# Substitutions in an antibody Fv against a YdhG-like protein

The target was a YdhG-like domain-containing protein from Bacillales.

Target sequence: MLDIFTDTTGYEAKMWGPSIIGFGSYHYKYKTGHEGDAPLVGFSPRKAKISLYLMLDESVREELLPKLGKHTSGKTCVYINKLEDIDIEVLKALINQSIKFLKETYPD

Starting Fv, numbered sequentially along each chain: VH: QVQLQQSGAELVKPGASVKLSCKASGYDFTISEMQWVKQRPGQGLEWIGEIITSFGFTNYNQKFKGKATLTVDTSSSTAYMQLSSLTSEDSAVYYCANELNGSEYWGQGTTLTVSS VL: DVVMTQTPLSLPVSLGDQASISCRSSQSVSRSSPNNYIHWYLQKPGQSPKLLIYKVSIRASGVPDRFSGSGSGTDFTLKISRVEAEDLGVYFCSQDGLHLYTFGGGTKLEIK

The two are predicted to dock like this:
């Protein structure tokens, strides 16, 4: 998992809080002053599961998530049991699309 | 079947704190993203914040920073919201909600009344 | 915050009428083309909000096709082609801006 994200993104891994391994960063700021920082993509290894932090455009979610393999999706995260359950090339495409979407949405 | 069961109604005095609960069932809570929403009587909905269990992230609406504290207990599959320094403005129905596989699930709401 | 303004605040109808509810955002809410992250909810008396329409125009599972959503930029509309008794309640629009969520003030759909 770590090598896939490092090689795909070109970023070094960085800890974001107690459990997220993040790659890259962006700053979000709304006109109201609501702001913060987040990783472009990341993951959190669990004993039996892997949580993927992938902020995706909806057209990408509709096209690519069905091709990923066995997963559960929330609003911001994708959850898989193990790498053997998914197509690694689809994962790489999702990682790249998440970075593209976030850089377009938050261009700093 | 996904269900969010919230704690019962609360009647508290101004200045106190209260901790509201939202118990999840029918899915793996350790992969939970939980939202909290406030609704004052006869008024609209206000987003309070969210907690992402797998990352330990909380993200609060600026209006509720210092008022609300979101936590989870994964062993009991329960999300919590503590409200501090209560005033009459905090009297409302509070909802928990999540999204899983494109579907939204809402708790039934907890009525909080802050009265002298 | 992004302000979501709904009109009208109250919409009296007869059963079988067409109803139309407007939602305007204080700023553009597009995350990317083609879809805006604008959602519509119905809250019946004594119940929690229920998602009706998401991303402007997509009906949630189990929502009848008499409900439709449209709009772009800052202006969005929910239409009910033939109001039934079960459609009565308060309708909310919402904006989902990745890190910030806001709701409209609501529109009460009620019998004349």
């Amino acid at each position: 998992m770590l090598d896939i994200f490092t090689d795909t993104t070109g970023y070094e891994a960085k800890m974001w809080g107690p459990s997220i391994i993040g790659f890259g960063s962006y700053h979000y700021k709304y006109k109201t002053g609501h702001e913060g920082d987040a990783p472009l993509v990341g993951f959190s290894p669990r004993k039996a599961k892997i949580s993927l932090y992938l902020m995706l455009d909806e057209s990408v979610r509709e096209e690519l998530l069905p091709k990923l393999g066995k997963h559960t999706s929330g609003k911001t995260c994708v959850y898989i049991n193990k790498l053997e359950d998914i197509d690694i090339e689809v994962l790489k495409a999702l990682i790249n699309q998440s970075i593209k979407f976030l850089k377009e949405t938050y261009p700093d | 079947q996904v269900q969010l069961q919230q704690s019962g109604a609360e009647l508290v005095k101004p200045g106190a704190s209260v901790k509201l609960s939202c118990k999840a069932s029918g899915y793996d809570f350790t992969i939970s993203e939980m939202q909290w929403v406030k609704q004052r009587p006869g008024q609209g909905l206000e987003w309070i914040g969210e907690i992402i269990t797998s990352f330990g992230f909380t993200n609060y609406n600026q209006k509720f920073k210092g008022k609300a504290t979101l936590t989870v207990d994964t062993s009991s599959s329960t999300a919590y919201m503590q409200l501090s320094s209560l005033t009459s403005e905090d009297s409302a129905v509070y909802y928990c909600a999540n999204e899983l596989n494109g579907s939204e699930y809402w708790g039934q709401g907890t009525t909080l009344t802050v009265s002298s | 915050d992004v302000v979501m303004t709904q009109t009208p605040l109250s919409l009296p109808v007869s059963l079988g009428d067409q109803a139309s509810i407007s939602c305007r955002s204080s700023q553009s809410v597009s995350r990317s083309s083609p879809n805006n992250y604008i959602h519509w909810y119905l809250q019946k008396p004594g119940q929690s909000p229920k998602l009706l329409i998401y991303k402007v125009s997509i009906r949630a599972s189990g929502v009848p096709d008499r409900f439709s959503g449209s709009g772009s930029g800052t202006d969005f509309t929910l239409k009910i082609s033939r109001v039934e008794a079960e459609d009565l309640g308060v309708y909310f629009c919402s904006q989902d801006g990745l890190h910030l969520y806001t709701f409209g003030g609501g529109t009460k759909l009620e019998i004349k």

All structures and binding outcomes here were computed, and none comes from an experiment.

## Trial 1

Heavy N101R with light R31L ranked far lower than the starting design, which remained the reference. Heavy Asn101, in CDR-H3, had hydrogen-bonded to the backbone of target Ser73, while light Arg31 only grazed target Thr105. A long arginine may have fitted poorly so near the target backbone, but the variant could not be placed reliably, and neither substitution was tested alone.

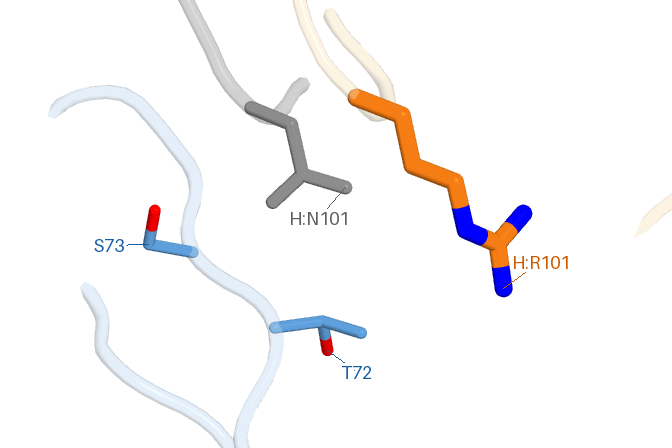
Heavy N101R near target Thr72 and Ser73, with the old side chain gray, the new one orange and target residues blue. These views use one predicted model apiece and draw its polar contacts as dashes; the text follows the consensus of the predictions, so the two can differ.

## Trial 2

With heavy F55E/L100F and light R31S/L98D, computed binding fell steeply, and no dependable complex emerged. Heavy Phe55 had rested against target Ile20, Ser44, Ser51, Tyr53 and Cys77, and light Leu98 against target Met55, Phe101 and Tyr106. Burying carboxylates in these uncharged patches would plausibly be costly. The other two positions had made only marginal contact.

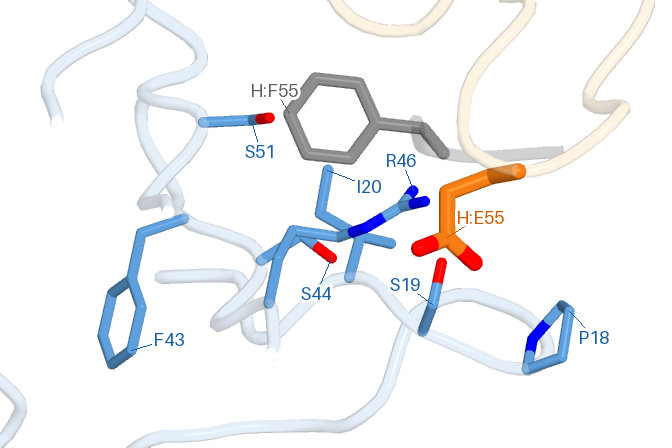
Heavy F55E, laid onto the earlier design's pose, near target Ile20, Ser44 and Ser51.

## Trial 3

Heavy E99K with light L100F ranked higher and became the reference. Heavy Glu99 had lain against target Lys75, whereas the lysine found no stable partner. Light Phe100 kept the leucine's contact with target Tyr30 but not with His34. Elsewhere, light Ser33 and Tyr37 engaged target Glu58, and the backbone hydrogen bond of light Gly97 moved from target Tyr30 to Lys75.

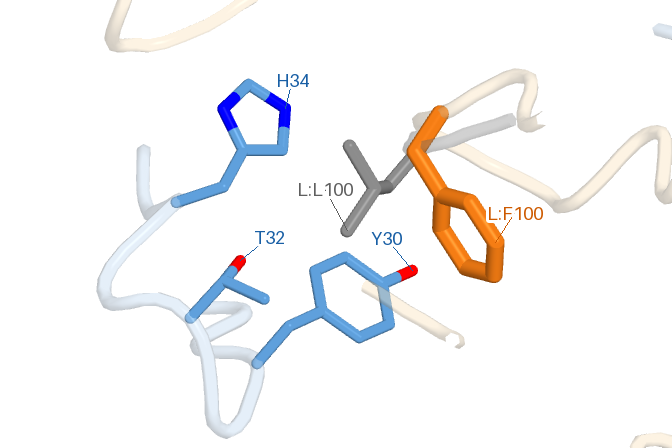
Light L100F beside target Tyr30, Thr32 and His34.

## Trial 4

The reversion heavy K99E was inferior by the score, so lysine stayed. The glutamate only brushed target Lys75, and hydrogen bonds from heavy Tyr60 to target His34 and light Ser32 to target Asp57 disappeared. This isolated a preference for heavy Lys99. Charge pairing would have suggested the opposite, so the benefit was probably indirect.

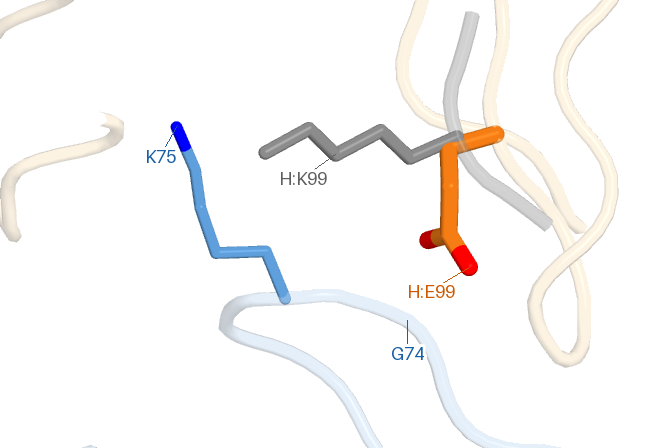
Heavy K99E near target Gly74 and Lys75.

## Trial 5

Light S32G/S33N left computed binding about level and was not kept. In CDR-L1, glycine gave up the hydrogen bond from light Ser32 to target Asp57. Light Asn33 merely skimmed that aspartate, where the serine had met target Glu58 and Ser59. These polar contacts appeared to be dispensable.

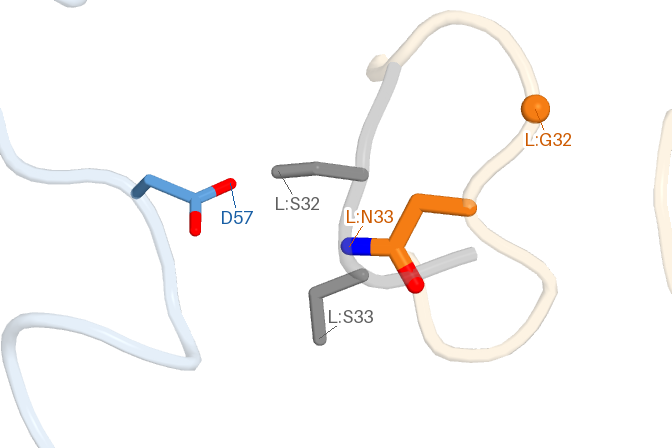
Light S32G/S33N near target Asp57, with the old binder laid onto the new pose.

## Trial 6

Heavy I52T/F57Y was expected to reduce affinity and was dropped. In CDR-H2, heavy Ile52 had packed against target Cys77 and heavy Phe57 against target Ile20, and both contacts became tenuous. Each substitution introduced a hydroxyl at a nonpolar contact, which may explain the decline, although their effects were not separated.

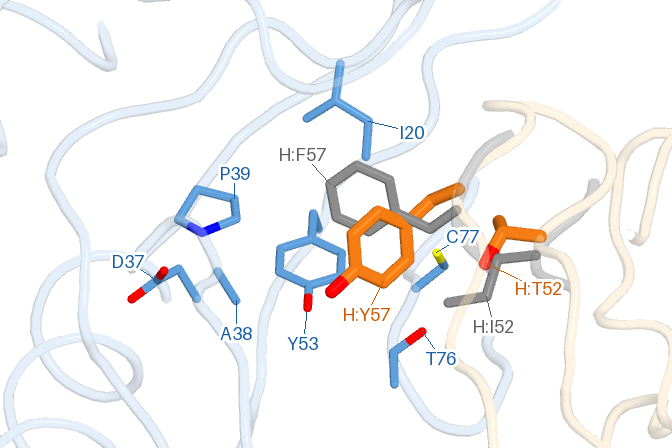
Heavy I52T/F57Y near target Ile20, Asp37, Ala38 and Cys77.

## Trial 7

Light Q27Y ranked about the same as the reference, which stood. The glutamine had hardly reached target Lys31, while the tyrosine settled against target Tyr30. Heavy Asn101 gained a hydrogen bond to target Ser73, but light Ser32 and Ser33 lost their hold on target Asp57 and Glu58, perhaps cancelling the gains.

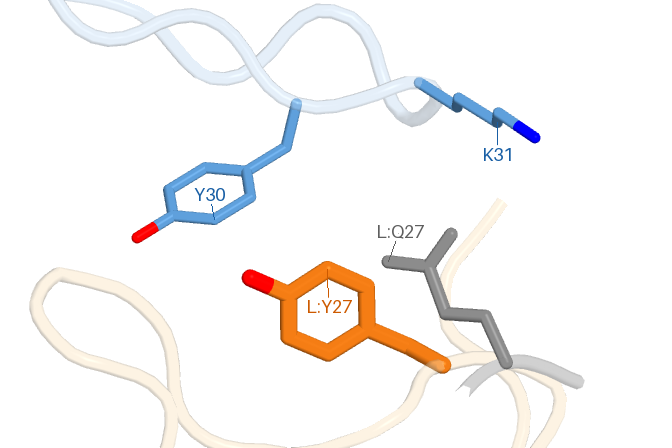
Light Q27Y beside target Tyr30 and Lys31.

## Trial 8

Heavy E33R sent computed binding sharply down, leaving no credible docked structure, and was discarded. Heavy Glu33, in CDR-H1, had hydrogen-bonded to the backbone of target Lys75, Thr76 and Cys77 and to the Thr76 side chain. A carboxylate suits a loop offering hydrogen-bond donors. Arginine is bulkier, is itself a donor and would bring positive charge toward target Lys75, any of which could account for the fall.

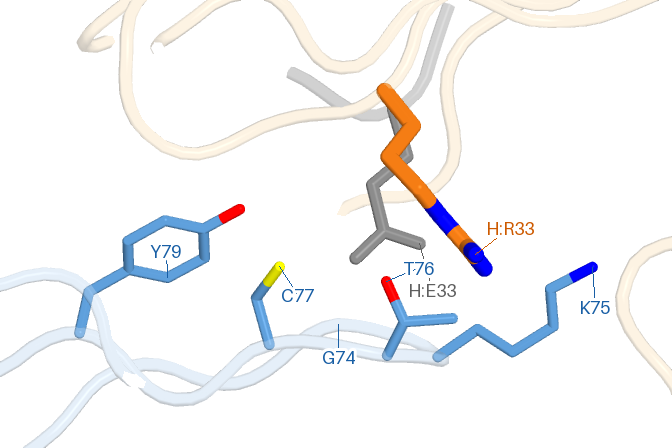
Heavy E33R, laid onto the earlier design's pose, against target Lys75, Thr76 and Cys77.

## Trial 9

Heavy D28N with light L98Y ranked lower and was set aside. The neutral asparagine lost the salt bridge from heavy Asp28 to target Lys49. Light Tyr98 still met target Met55 and Phe101 and hydrogen-bonded to the backbone of target Leu56, but no longer packed against target Tyr106. Either the missing charge or the larger ring could have been responsible.

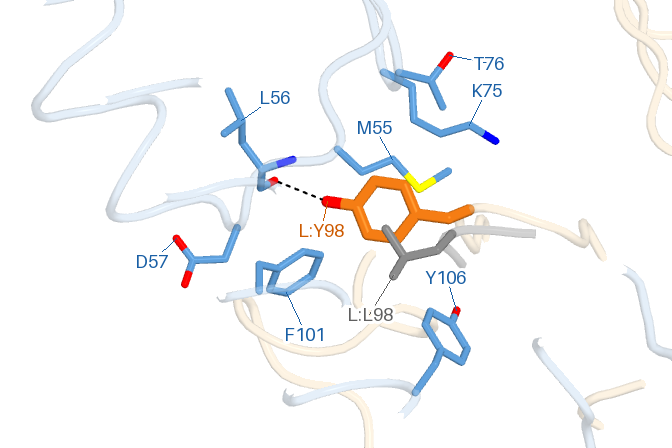
Light L98Y among target Met55, Leu56, Phe101 and Tyr106.

## Trial 10

Heavy I31E/E50D/F55I with light G97L was superior by the score and became the reference. Heavy Glu31 kept the isoleucine's contact with target Tyr79 while adding a salt bridge to target Lys49 and a hydrogen bond to target Thr72. Light Leu97 supplied a side chain against target Tyr30, where glycine had none.

Heavy Ile55 covered less than the phenylalanine, retaining target Ser44, Tyr53 and a backbone bond to Ser19. Heavy Asp50 lost the glutamate's faint contact with target Lys75. The new salt bridge and packing were plausible sources of the gain, but neither was isolated.

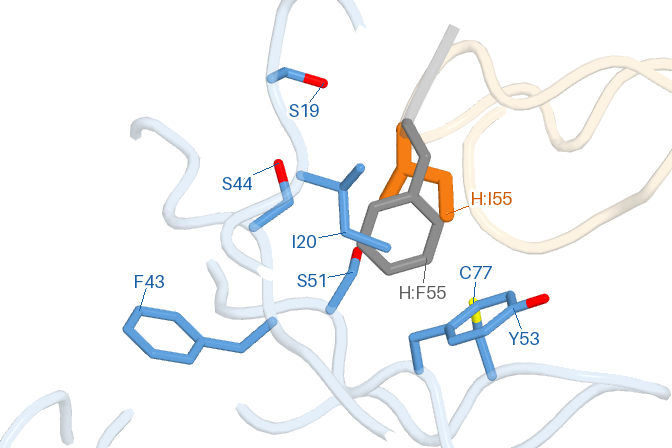
Heavy F55I near target Ser19, Ile20, Ser44 and Tyr53.

## Trial 11

Heavy E33D/T53R with light D96S/L97Y ranked far below the reference and could not be docked with confidence. Shortening heavy Glu33 may have put target Thr76 out of reach, and light Ser96 could not replace the aspartate's salt bridge to target Lys75. Heavy Arg53 added positive charge near target Arg46, and light Tyr97 added bulk beside target Tyr30. Any of these could have contributed.

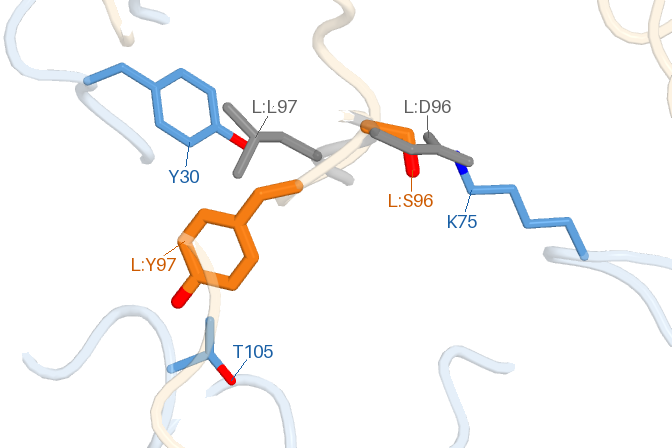
Light D96S/L97Y, laid onto the earlier design's pose, near target Tyr30 and Lys75.

## Trial 12

Computed binding went up with light L98I, which was carried forward. In the reference, this CDR-L3 leucine had contacted target Met55 and Tyr106, and isoleucine reached target Phe101 as well. A backbone bond from light Asp1 to target Lys31 was lost. Since the two side chains are isomers, the gain probably came from a shape better matched to this hydrophobic patch.

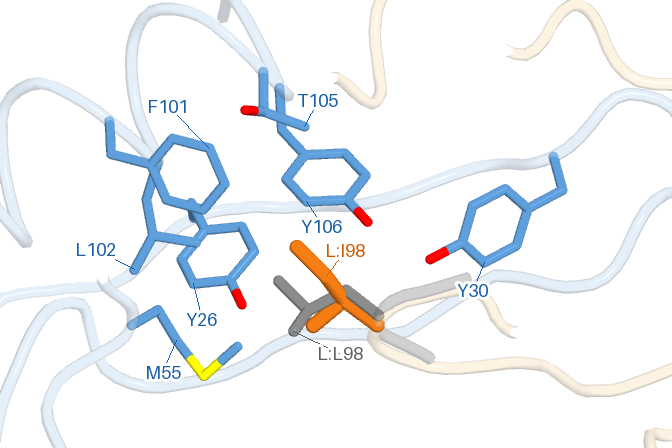
Light L98I among target Met55, Phe101 and Tyr106.

## Trial 13

Heavy E31V with light H99T was expected to reduce affinity greatly, and the reference held. No trustworthy binding mode was found. Valine could not supply the polar bonds of heavy Glu31 to target Lys49 and Thr72. Light His99 had nestled among target Tyr26, Tyr28 and Tyr30, hydrogen-bonding to Tyr26, a space threonine was probably too small to fill. Earlier designs had docked with a nonpolar heavy Ile31, which cast suspicion on the histidine's loss without proving it.

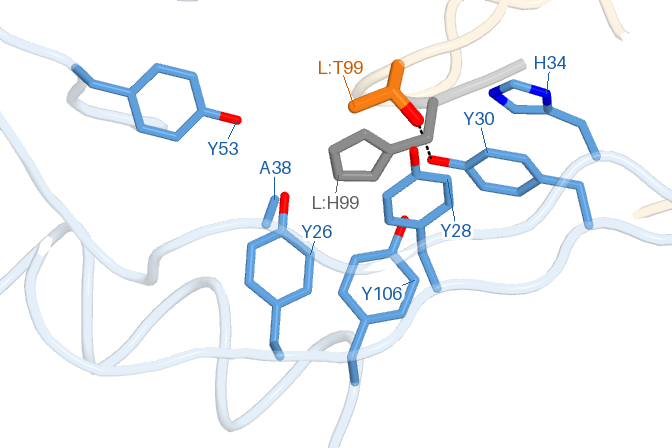
Light H99T among target Tyr26, Tyr28, Tyr30 and His34.

## Trial 14

Light P34L made no clear difference to the ranking and was not adopted. The proline had no lasting contact, whereas leucine reached target Phe101, and light Asp96 added packing against target Lys75. Extra hydrophobic contact from this CDR-L1 position seemed to be worth little.

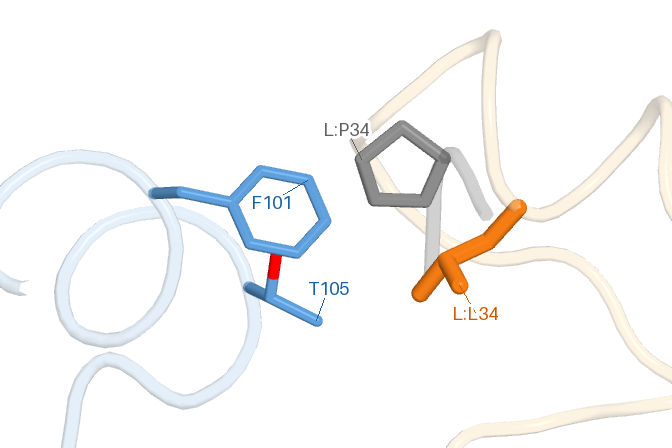
Light P34L near target Phe101 and Thr105.

## Trial 15

For heavy S54I with light D96A, computed binding went down by a large margin, and the pair was rejected. Heavy Ile54 kept the backbone bond to target Arg46 and leaned against target Arg46 and Lys49, but lost the serine's hydrogen bond to target Ser51. Light Ala96 gave up the salt bridge to target Lys75. Neighbouring heavy Ile52 and Ile55 also lost packing. The added nonpolar contact apparently could not offset these losses.

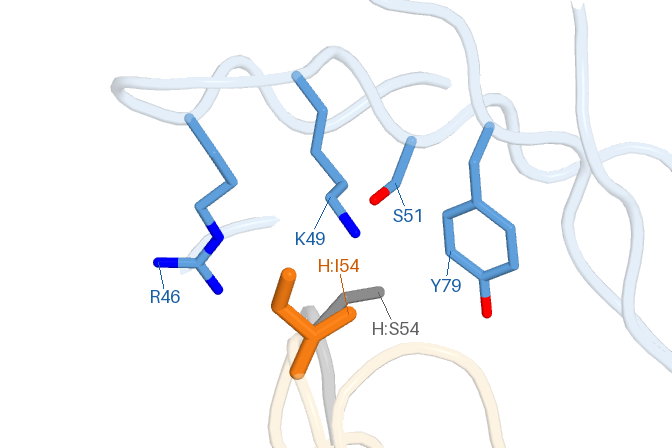
Heavy S54I near target Arg46, Lys49 and Ser51.

## Trial 16

Heavy I55F with light P34F scored about even with the reference, which was retained. Heavy Phe55 again spread over target Ile20, Phe43, Ser51 and Cys77 in addition to Ser44 and Tyr53. Light Phe34 reached target Lys75 and Phe101, unlike the proline. Heavy Ile52 lost contact with target Thr76, and heavy Thr74 its hydrogen bond to target Arg46, possibly offsetting the broader packing.

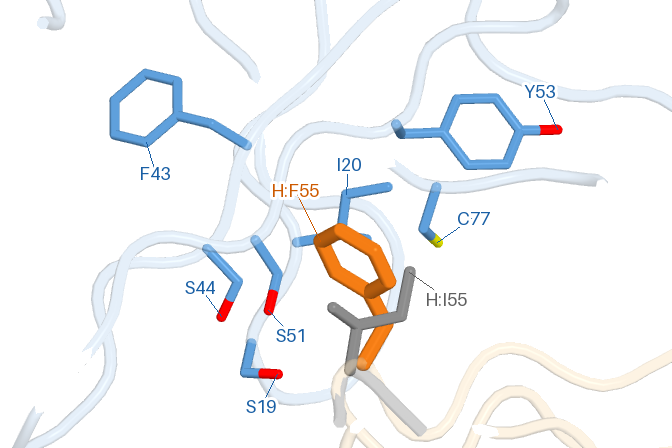
Heavy I55F against target Ile20, Phe43, Ser44, Tyr53 and Cys77.

## Trial 17

Heavy T30E with light F100L was expected to enhance affinity and became the reference. Heavy Thr30 had only grazed target Tyr79, whereas glutamate formed a salt bridge with target Arg46. Light Leu100, the starting residue, touched target Tyr30 and His34 just as the phenylalanine had. The salt bridge was therefore the likelier cause, though it was not tested alone.

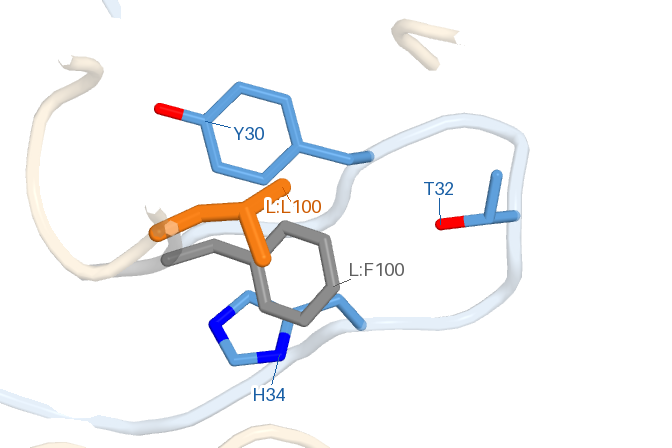
Light F100L beside target Tyr30, Thr32 and His34.

## Trial 18

With light P34L/N36K, the ranking was essentially unchanged, and so was the reference. Neither position contacted the target consistently before or after. Nearby, light Arg31 gained a salt bridge to target Asp57 and contact with target Phe101, and light Ser33 hydrogen-bonded to that aspartate, without any computed advantage.

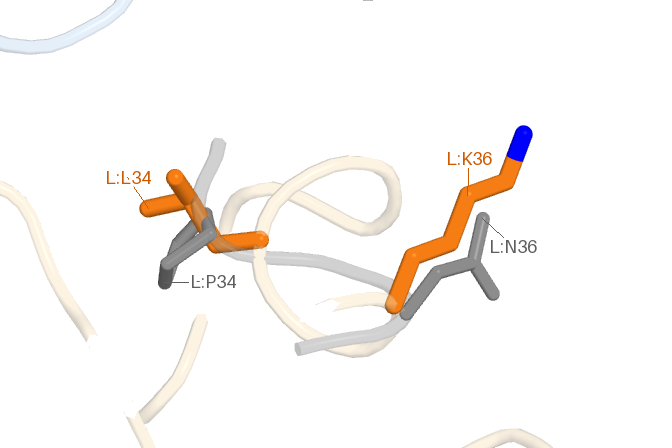
Light P34L/N36K, with no target residue close enough to be drawn.

## The final design and what the target favors

The design from trial 17 was the best overall, ranking far above the start with a confidently predicted interface. It carried heavy T30E/I31E/E50D/F55I/E99K and light G97L/L98I.

Final Fv: VH: QVQLQQSGAELVKPGASVKLSCKASGYDFEESEMQWVKQRPGQGLEWIGDIITSIGFTNYNQKFKGKATLTVDTSSSTAYMQLSSLTSEDSAVYYCANKLNGSEYWGQGTTLTVSS VL: DVVMTQTPLSLPVSLGDQASISCRSSQSVSRSSPNNYIHWYLQKPGQSPKLLIYKVSIRASGVPDRFSGSGSGTDFTLKISRVEAEDLGVYFCSQDLIHLYTFGGGTKLEIK

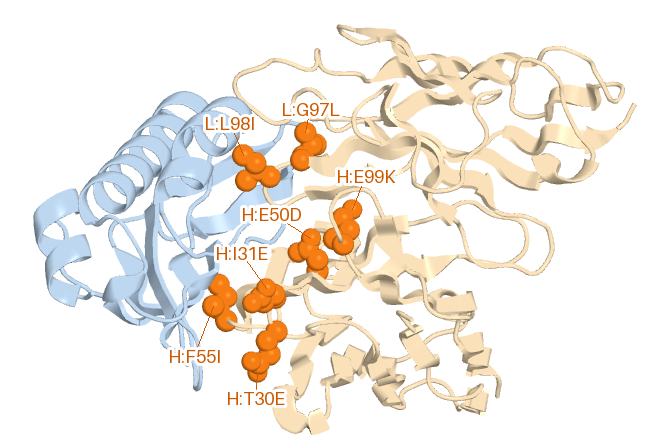
The final complex, with the target pale blue, the binder pale orange and side chains that differ from the start as orange spheres.

The predictions favored acidic side chains facing the target's basic residues: heavy Asp28 and Glu31 at Lys49, heavy Glu30 at Arg46, and light Asp96 at Lys75. Heavy Glu33 hydrogen-bonded to target Thr76, and replacing it with arginine was enough to cause a steep computed loss. Heavy Lys99 was the unexplained exception, preferred over glutamate despite lying near target Lys75.

They also favored well-fitted nonpolar side chains: light Ile98 against target Met55, Phe101 and Tyr106, light Leu97 and Leu100 against target Tyr30, heavy Ile52 against target Cys77, and isoleucine or phenylalanine at heavy 55 against target Tyr53. Light His99 provided a hydrogen-bonding ring for target Tyr26 and Tyr28, and heavy Ser54 a small hydroxyl for target Ser51.

The changes to avoid, judged mostly from combined substitutions, were charged or more polar groups at the hydrophobic contacts and removal of the acids, light His99 or heavy Ser54. Adding contacts through CDR-L1 brought no predicted benefit.